# Designing a nanobody against mouse S100-A8

How does a binder grip a surface where oily and polar groups sit side by side? This site on mouse S100-A8 spreads isoleucine, tyrosine, amides, histidines and charged side chains across helices and a loop. Covering its hydrophobic parts pays, but any polar group buried along the way needs a partner to replace water.

Every structure and binding effect described here is computed, not measured. Residues are numbered sequentially along each chain, without an antibody numbering scheme.

The target: PSELEKALSNLIDVYHNYSNIQGNHHALYKNDFKKMVTTECPQFVQNINIENLFRELDINSDNAINFEEFLAMVIKVGVASHKDSHKE

The starting nanobody, our first running best: EVQLVESGGGLVKPGGSLRLSCAASGFTVSEYIMFWFRQAPGKEREFVSAINKRGVTFYADSVKGRFTISRDNAKNSLYLQMNSLRAEDTAVYYCVTRRIYGGYSYDYWGQGTLVTVSS

Co-folded model of the target and the binder:
């Protein structure tokens, strides 16, 4: 697979590493979301309110983050990381 | 071939402790999410604890603070330290590993080890 396809597979794996834990839901509940962002994006979360981020991402208000909402977070982290790569 | 062999179950009085072990073969425990589930007589299987590939631990509310999941990558083994045991912890405990493939998930289960908490 291409480098982009590998990167997408890694994102999928990260999501499932925290979301497919309890029950039959492919959903990332708030406590698991907090564990994920603090473990996987530690620099990004130092300057944010995780509670507010969860609320913003939970578009359908079911108190869980689906994969599409997870990708929305990845966009935010990616944009921030790209800006930092140009700062030196 | 994936194999999971639990051990360490037994009879213990309320307030006591047990340490369950799960020897894994056919895969590396750190590469997959590892779980403990339990099933009490006449009840459905229920989630107890998990440890993911990054070593992050998860617990059911009913066992949080009393049970500790861990793994030993060198021994390819999973453990559950159970403290402050209660009668309601009586169950067959299962070591489980989950696979996600093509959007489907399925679990490999050990044979279980019986834990009885009784006066």
């Amino acid at each position: 697979p291409s480098e982009l396809e590998k990167a997408l597979s890694n994102l999928i794996d990260v999501y499932h590493n925290y979301s497919n834990i309890q029950g039959n839901h492919h959903a990332l509940y708030k406590n698991d979301f907090k564990k994920m962002v603090t473990t996987e994006c530690p620099q990004f979360v130092q300057n944010i309110n995780i509670e507010n981020l969860f609320r913003e991402l939970d578009i359908n208000s079911d108190n869980a983050i689906n994969f599409e909402e997870f990708l929305a977070m990845v966009i935010k982290v990616g944009v921030a990381s790209h800006k930092d790569s140009h700062k030196e | 071939e994936v194999q999971l062999v639990e051990s360490g179950g037994g009879l213990v009085k309320p307030g006591g402790s047990l340490r369950l072990s799960c020897a894994a073969s056919g895969f590396t425990v750190s590469e997959y999410i590892m779980f403990w589930f339990r099933q009490a007589p006449g009840k459905e299987r229920e989630f107890v604890s998990a440890i993911n590939k990054r070593g992050v631990t998860f617990y059911a509310d009913s066992v949080k603070g009393r049970f500790t999941i861990s793994r030993d990558n060198a021994k390819n083994s999973l453990y559950l330290q159970m403290n402050s045991l209660r009668a309601e912890d009586t169950a067959v405990y299962y070591c489980v590993t989950r696979r996600i493939y093509g959007g489907y998930s399925y679990d490999y289960w050990g044979q279980g080890t019986l834990v009885t908490v009784s006066s």

1. What happens when F58K puts lysine in place of a CDR2 phenylalanine? Predicted binding is greatly reduced. Phe58 rests against the target's Tyr18, Ile21, Asp32 and Lys35, whereas the mutant cannot be placed reliably. A flexible cation probably suits neither the hydrophobic patch nor the neighbouring target lysine.

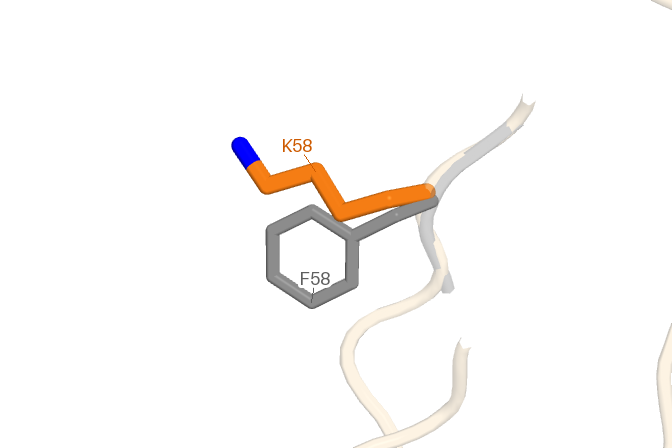
F58K, with the old binder overlaid on the new pose; old side chains are gray, new ones orange and target residues, where drawn, blue. Each close-up shows one of several predicted models, with close polar atoms joined by dashes; only those that persist from model to model count as bonds in the text.

2. And an acid next door, T57E? Predicted binding is essentially unchanged, so the start remains the running best. Both residues hydrogen-bond to target Lys35 through their backbone, which may explain the indifference, although the binder's Arg54 loses its packing against target Thr39 and Glu40.

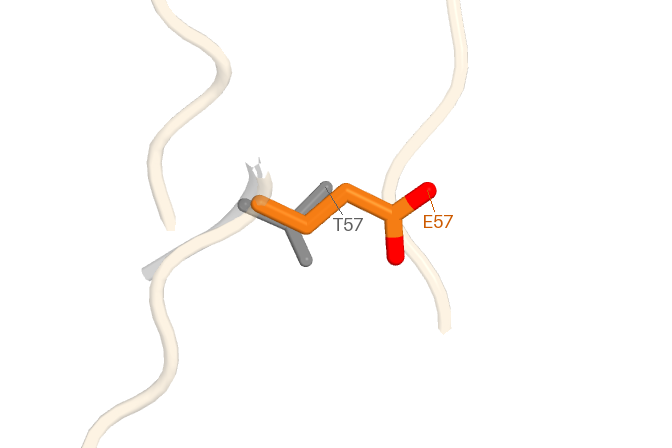
A close view of T57E.

3. Suppose we rearrange CDR3's charges with R99E and Y106R? The pair is predicted to be tolerated, without benefit, and is not kept. Neither position touches the target steadily, before or after. Elsewhere, binder Ser105 settles against target His25, while binder Arg54 again gives up its packing.

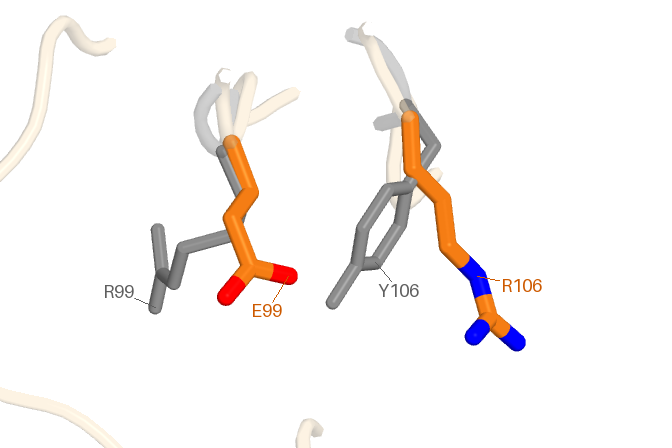
A close view of R99E and Y106R.

4. How about I33T in CDR1 together with F58M? The result is a large predicted loss. Binder Ile33 lies against target Asn17 and Ile21, sharing the latter with Phe58; with both replaced, no dependable arrangement emerges. Thinner hydrophobic cover is a plausible cause, but we cannot divide the blame.

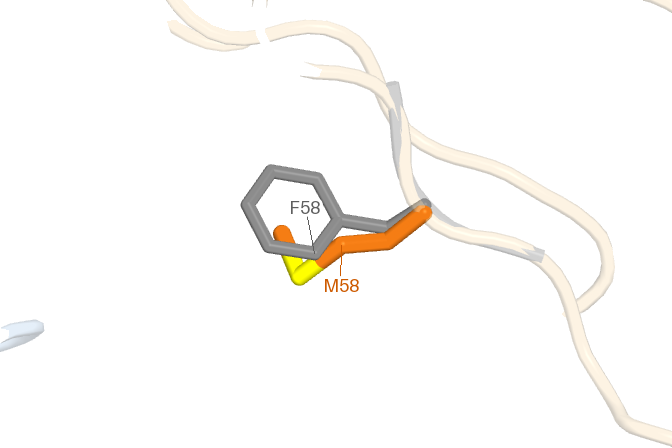
F58M, with the old binder overlaid on the new pose.

5. What do A50L and T57D, both in CDR2, do? They are predicted to be severely damaging. Ala50 touches target Ile21 and Thr57's backbone bonds to target Lys35, but the mutant's placement is uncertain. Since glutamate is tolerated at 57, crowding by leucine is the likelier culprit, though it is not tested alone.

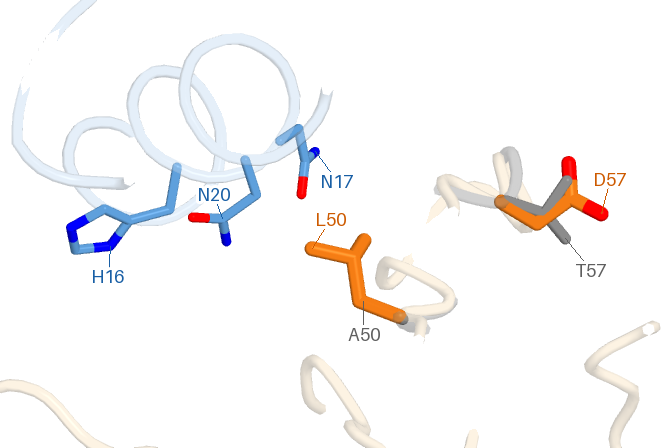
A50L and T57D, old binder overlaid on the new pose, with target His16, Asn17 and Asn20.

6. What if I33L in CDR1 accompanies I100F in CDR3? Predicted binding is improved, and this mutant becomes the running best. Leu33 retains target Asn17 and Ile21 and adds Asn20. Phe100 keeps target His16 while trading Asn20 for His25, and binder Ser105 gains a hydrogen bond to that asparagine. An aromatic ring may suit the histidines, but either change could account for the gain.

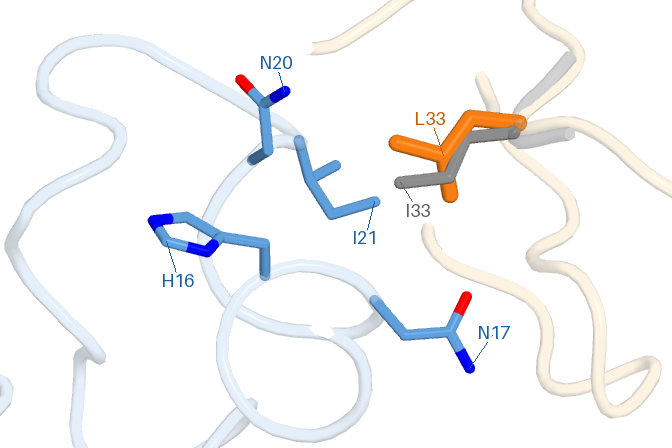
I33L with target His16, Asn17, Asn20 and Ile21.

7. Where does L33D, combined with R54H in CDR2, take us? To a steep predicted loss. In the running best, Leu33 covers target Ile21, while Arg54 leans on target Thr39 and forms a salt bridge with Glu40. The mutant finds no convincing fit. Burying an acid could be costly, as could replacing arginine with a shorter, mostly neutral histidine.

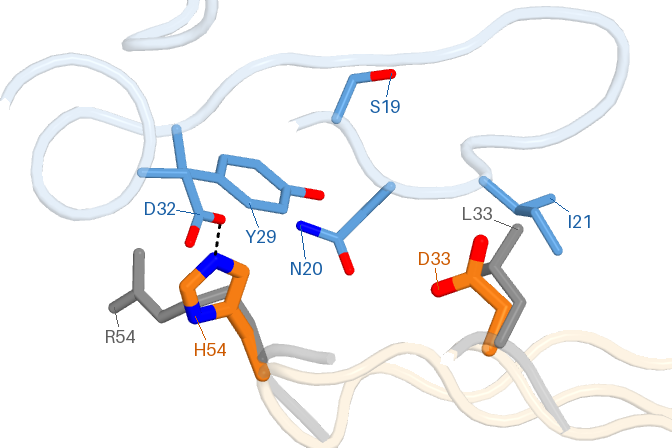
L33D and R54H, old binder overlaid on the new pose, with target residues including Asn20, Ile21 and Asp32.

8. How does CDR2 respond to K53Y? Predicted binding stays about level, and Lys53 is retained. Tyrosine still touches target Asn17, but loses the backbone hydrogen bond to it and bonds to target Glu40 instead. Binder Phe100 gains a contact while Leu33, Ala50 and Arg98 lose some, so the effects may cancel.

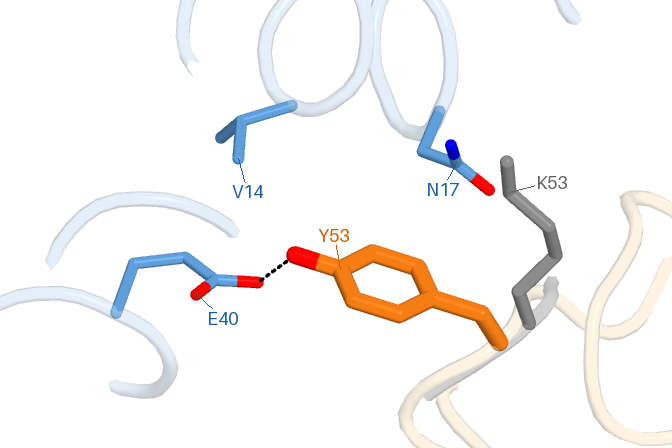
K53Y with target Val14, Asn17 and Glu40.

9. What about a branched hydrophobic side chain, F58L? This mutant badly underperforms in silico. Phenylalanine's seat against target Tyr18 and Ile21 gives way to a complex too uncertain to interpret. Hydrophobicity alone seems insufficient here; the ring's breadth and flatness probably matter.

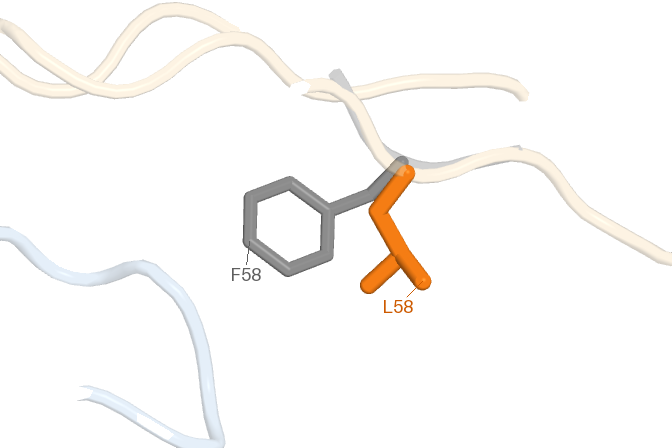
F58L, with the old binder overlaid on the new pose.

10. And if R54H is paired with R98Q in CDR3? Predicted binding falls sharply. Arg54 pairs with target Glu40 in the running best, and Arg98 hydrogen-bonds to the backbone of target Asn20 and Ile21. Without them, no trustworthy binding mode appears. Arginine's reach and charge may matter at either position.

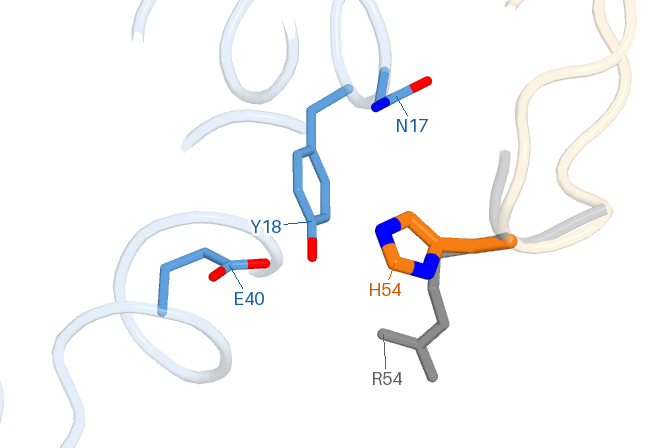
R54H, old binder overlaid on the new pose, with target Asn17, Tyr18 and Glu40.

11. What comes of tryptophan in CDR2, F58W? A predicted gain, which we carry forward. Trp58 preserves the packing against target Tyr18, Ile21 and Lys35 and turns the Asp32 contact into a hydrogen bond. Its indole apparently offers the aromatic face that lysine, methionine and leucine lack, plus an NH donor. Meanwhile, binder Arg98 nestles against target Asn20, and binder Ala50 leaves target Ile21.

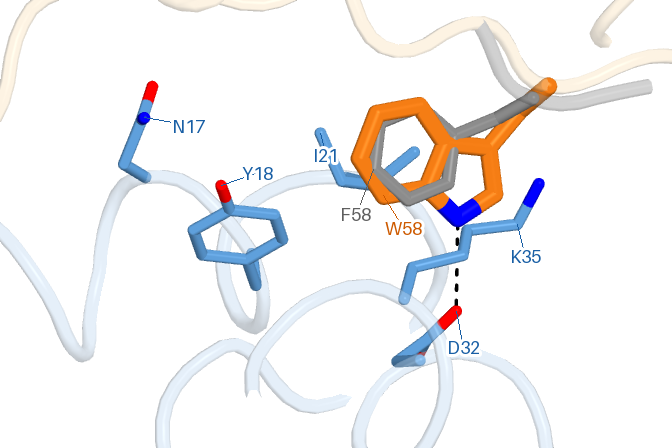
F58W with target Asn17, Tyr18, Ile21, Asp32 and Lys35.

12. How does an amide compare with a hydroxyl in CDR3, as in S105N? It is predicted to be slightly advantageous and joins the running best. Serine hydrogen-bonds to target Asn20 and His25; asparagine keeps only the Asn20 bond, and binder Arg98 loses its packing there. These contacts do not explain the small gain.

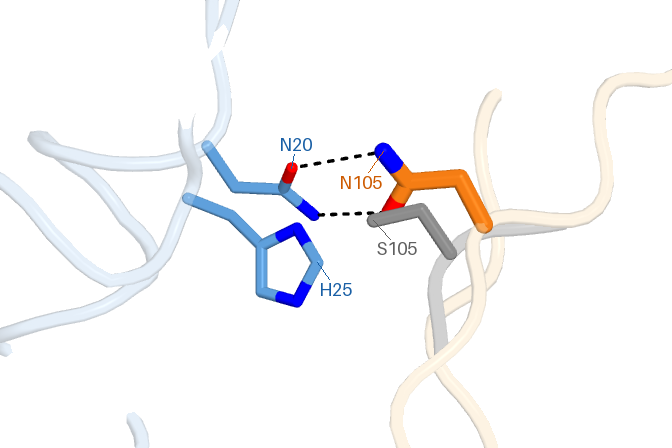
S105N with target Asn20 and His25.

13. What does the same amide do in CDR1, with L33N? Predicted binding is reduced, so leucine stays. Asn33 holds target Ile21 but lets go of Asn17 and Asn20. Binder Arg98 and Phe100 also lose contacts, and new ones from Ala50, Gly103 and Asn105 apparently fail to compensate. Nonpolar packing seems preferable here, even beside target amides.

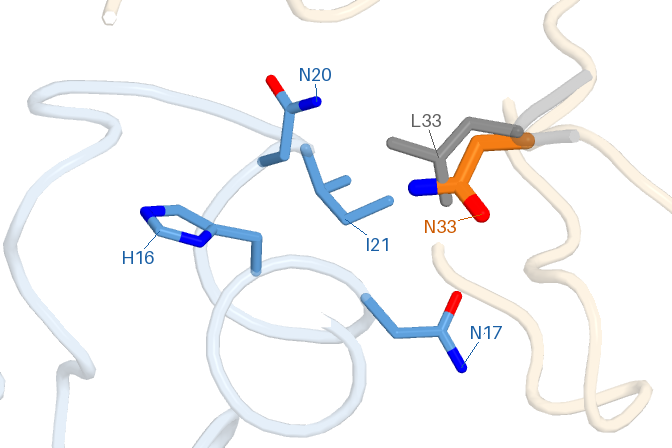
L33N with target His16, Asn17, Asn20 and Ile21.

14. Suppose tyrosine enters both CDR2 and CDR3, through T57Y and R98Y? The predicted loss is large. Position 57 keeps its backbone bond to target Lys35, but Tyr98 engages target His25 in place of the Asn20 and Ile21 backbone, and contacts shift across CDR1 and CDR2. Both mutants lacking Arg98 fare poorly, suggesting that its bonds matter, though neither isolates it.

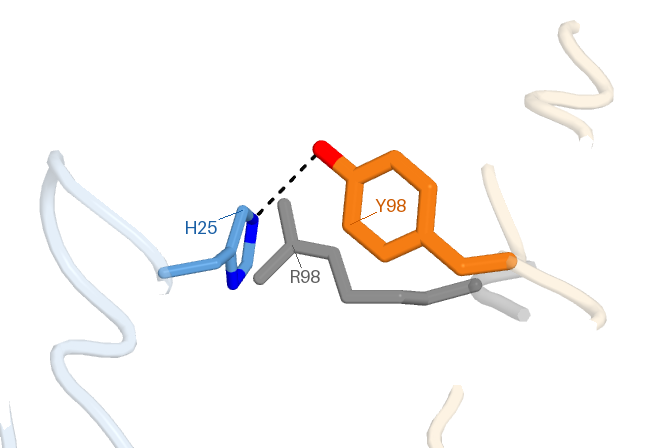
R98Y with target His25.

15. What about threonine in CDR3, N105T? Predicted binding is about the same, and the running best stands. Thr105 keeps the hydrogen bond to target Asn20 and, along with binder Arg98, picks up target His25, which binder Phe100 releases. The histidine may simply be exchanging partners.

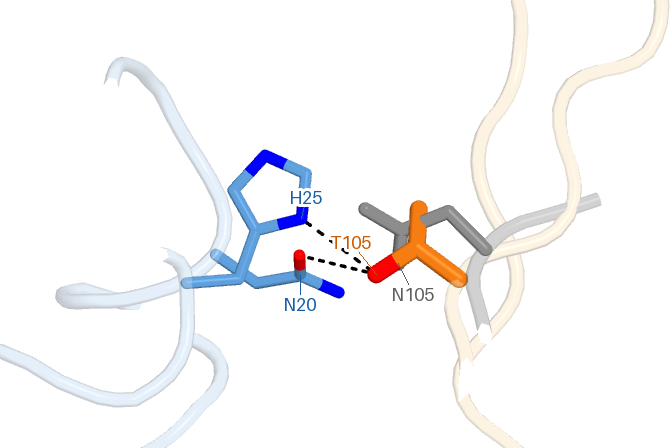
N105T with target Asn20 and His25.

The overall best carries I33L, F58W, I100F and S105N. It far outperforms the start in silico, with moderate confidence in its predicted interface.

Its sequence: EVQLVESGGGLVKPGGSLRLSCAASGFTVSEYLMFWFRQAPGKEREFVSAINKRGVTWYADSVKGRFTISRDNAKNSLYLQMNSLRAEDTAVYYCVTRRFYGGYNYDYWGQGTLVTVSS

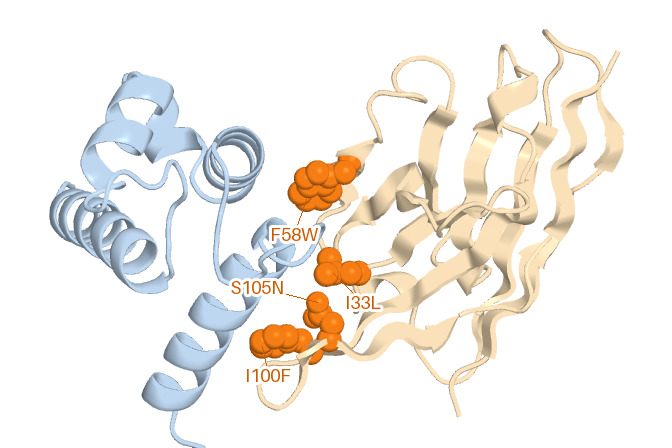
The whole final complex, with the target pale blue, the binder pale orange and side chains that differ from the start as orange spheres.

So what does this target want? The predictions favor hydrophobic cover around target Ile21, supplied by the binder's Leu33, Phe35, Phe47 and a broad aromatic residue at 58, preferably tryptophan, which also bonds to target Asp32. Around that core, they favor keeping binder Arg54 opposite target Glu40, Arg98 on the target loop's backbone and Phe100 against the histidines, although the evidence for these comes from paired changes. Binder position 105 accepts small polar side chains, while 53, 57, 99 and 106 show some latitude. The predictions argue against nonaromatic residues at 58 and polar ones at 33 and, less certainly, against adding bulk at 50 or replacing either interface arginine.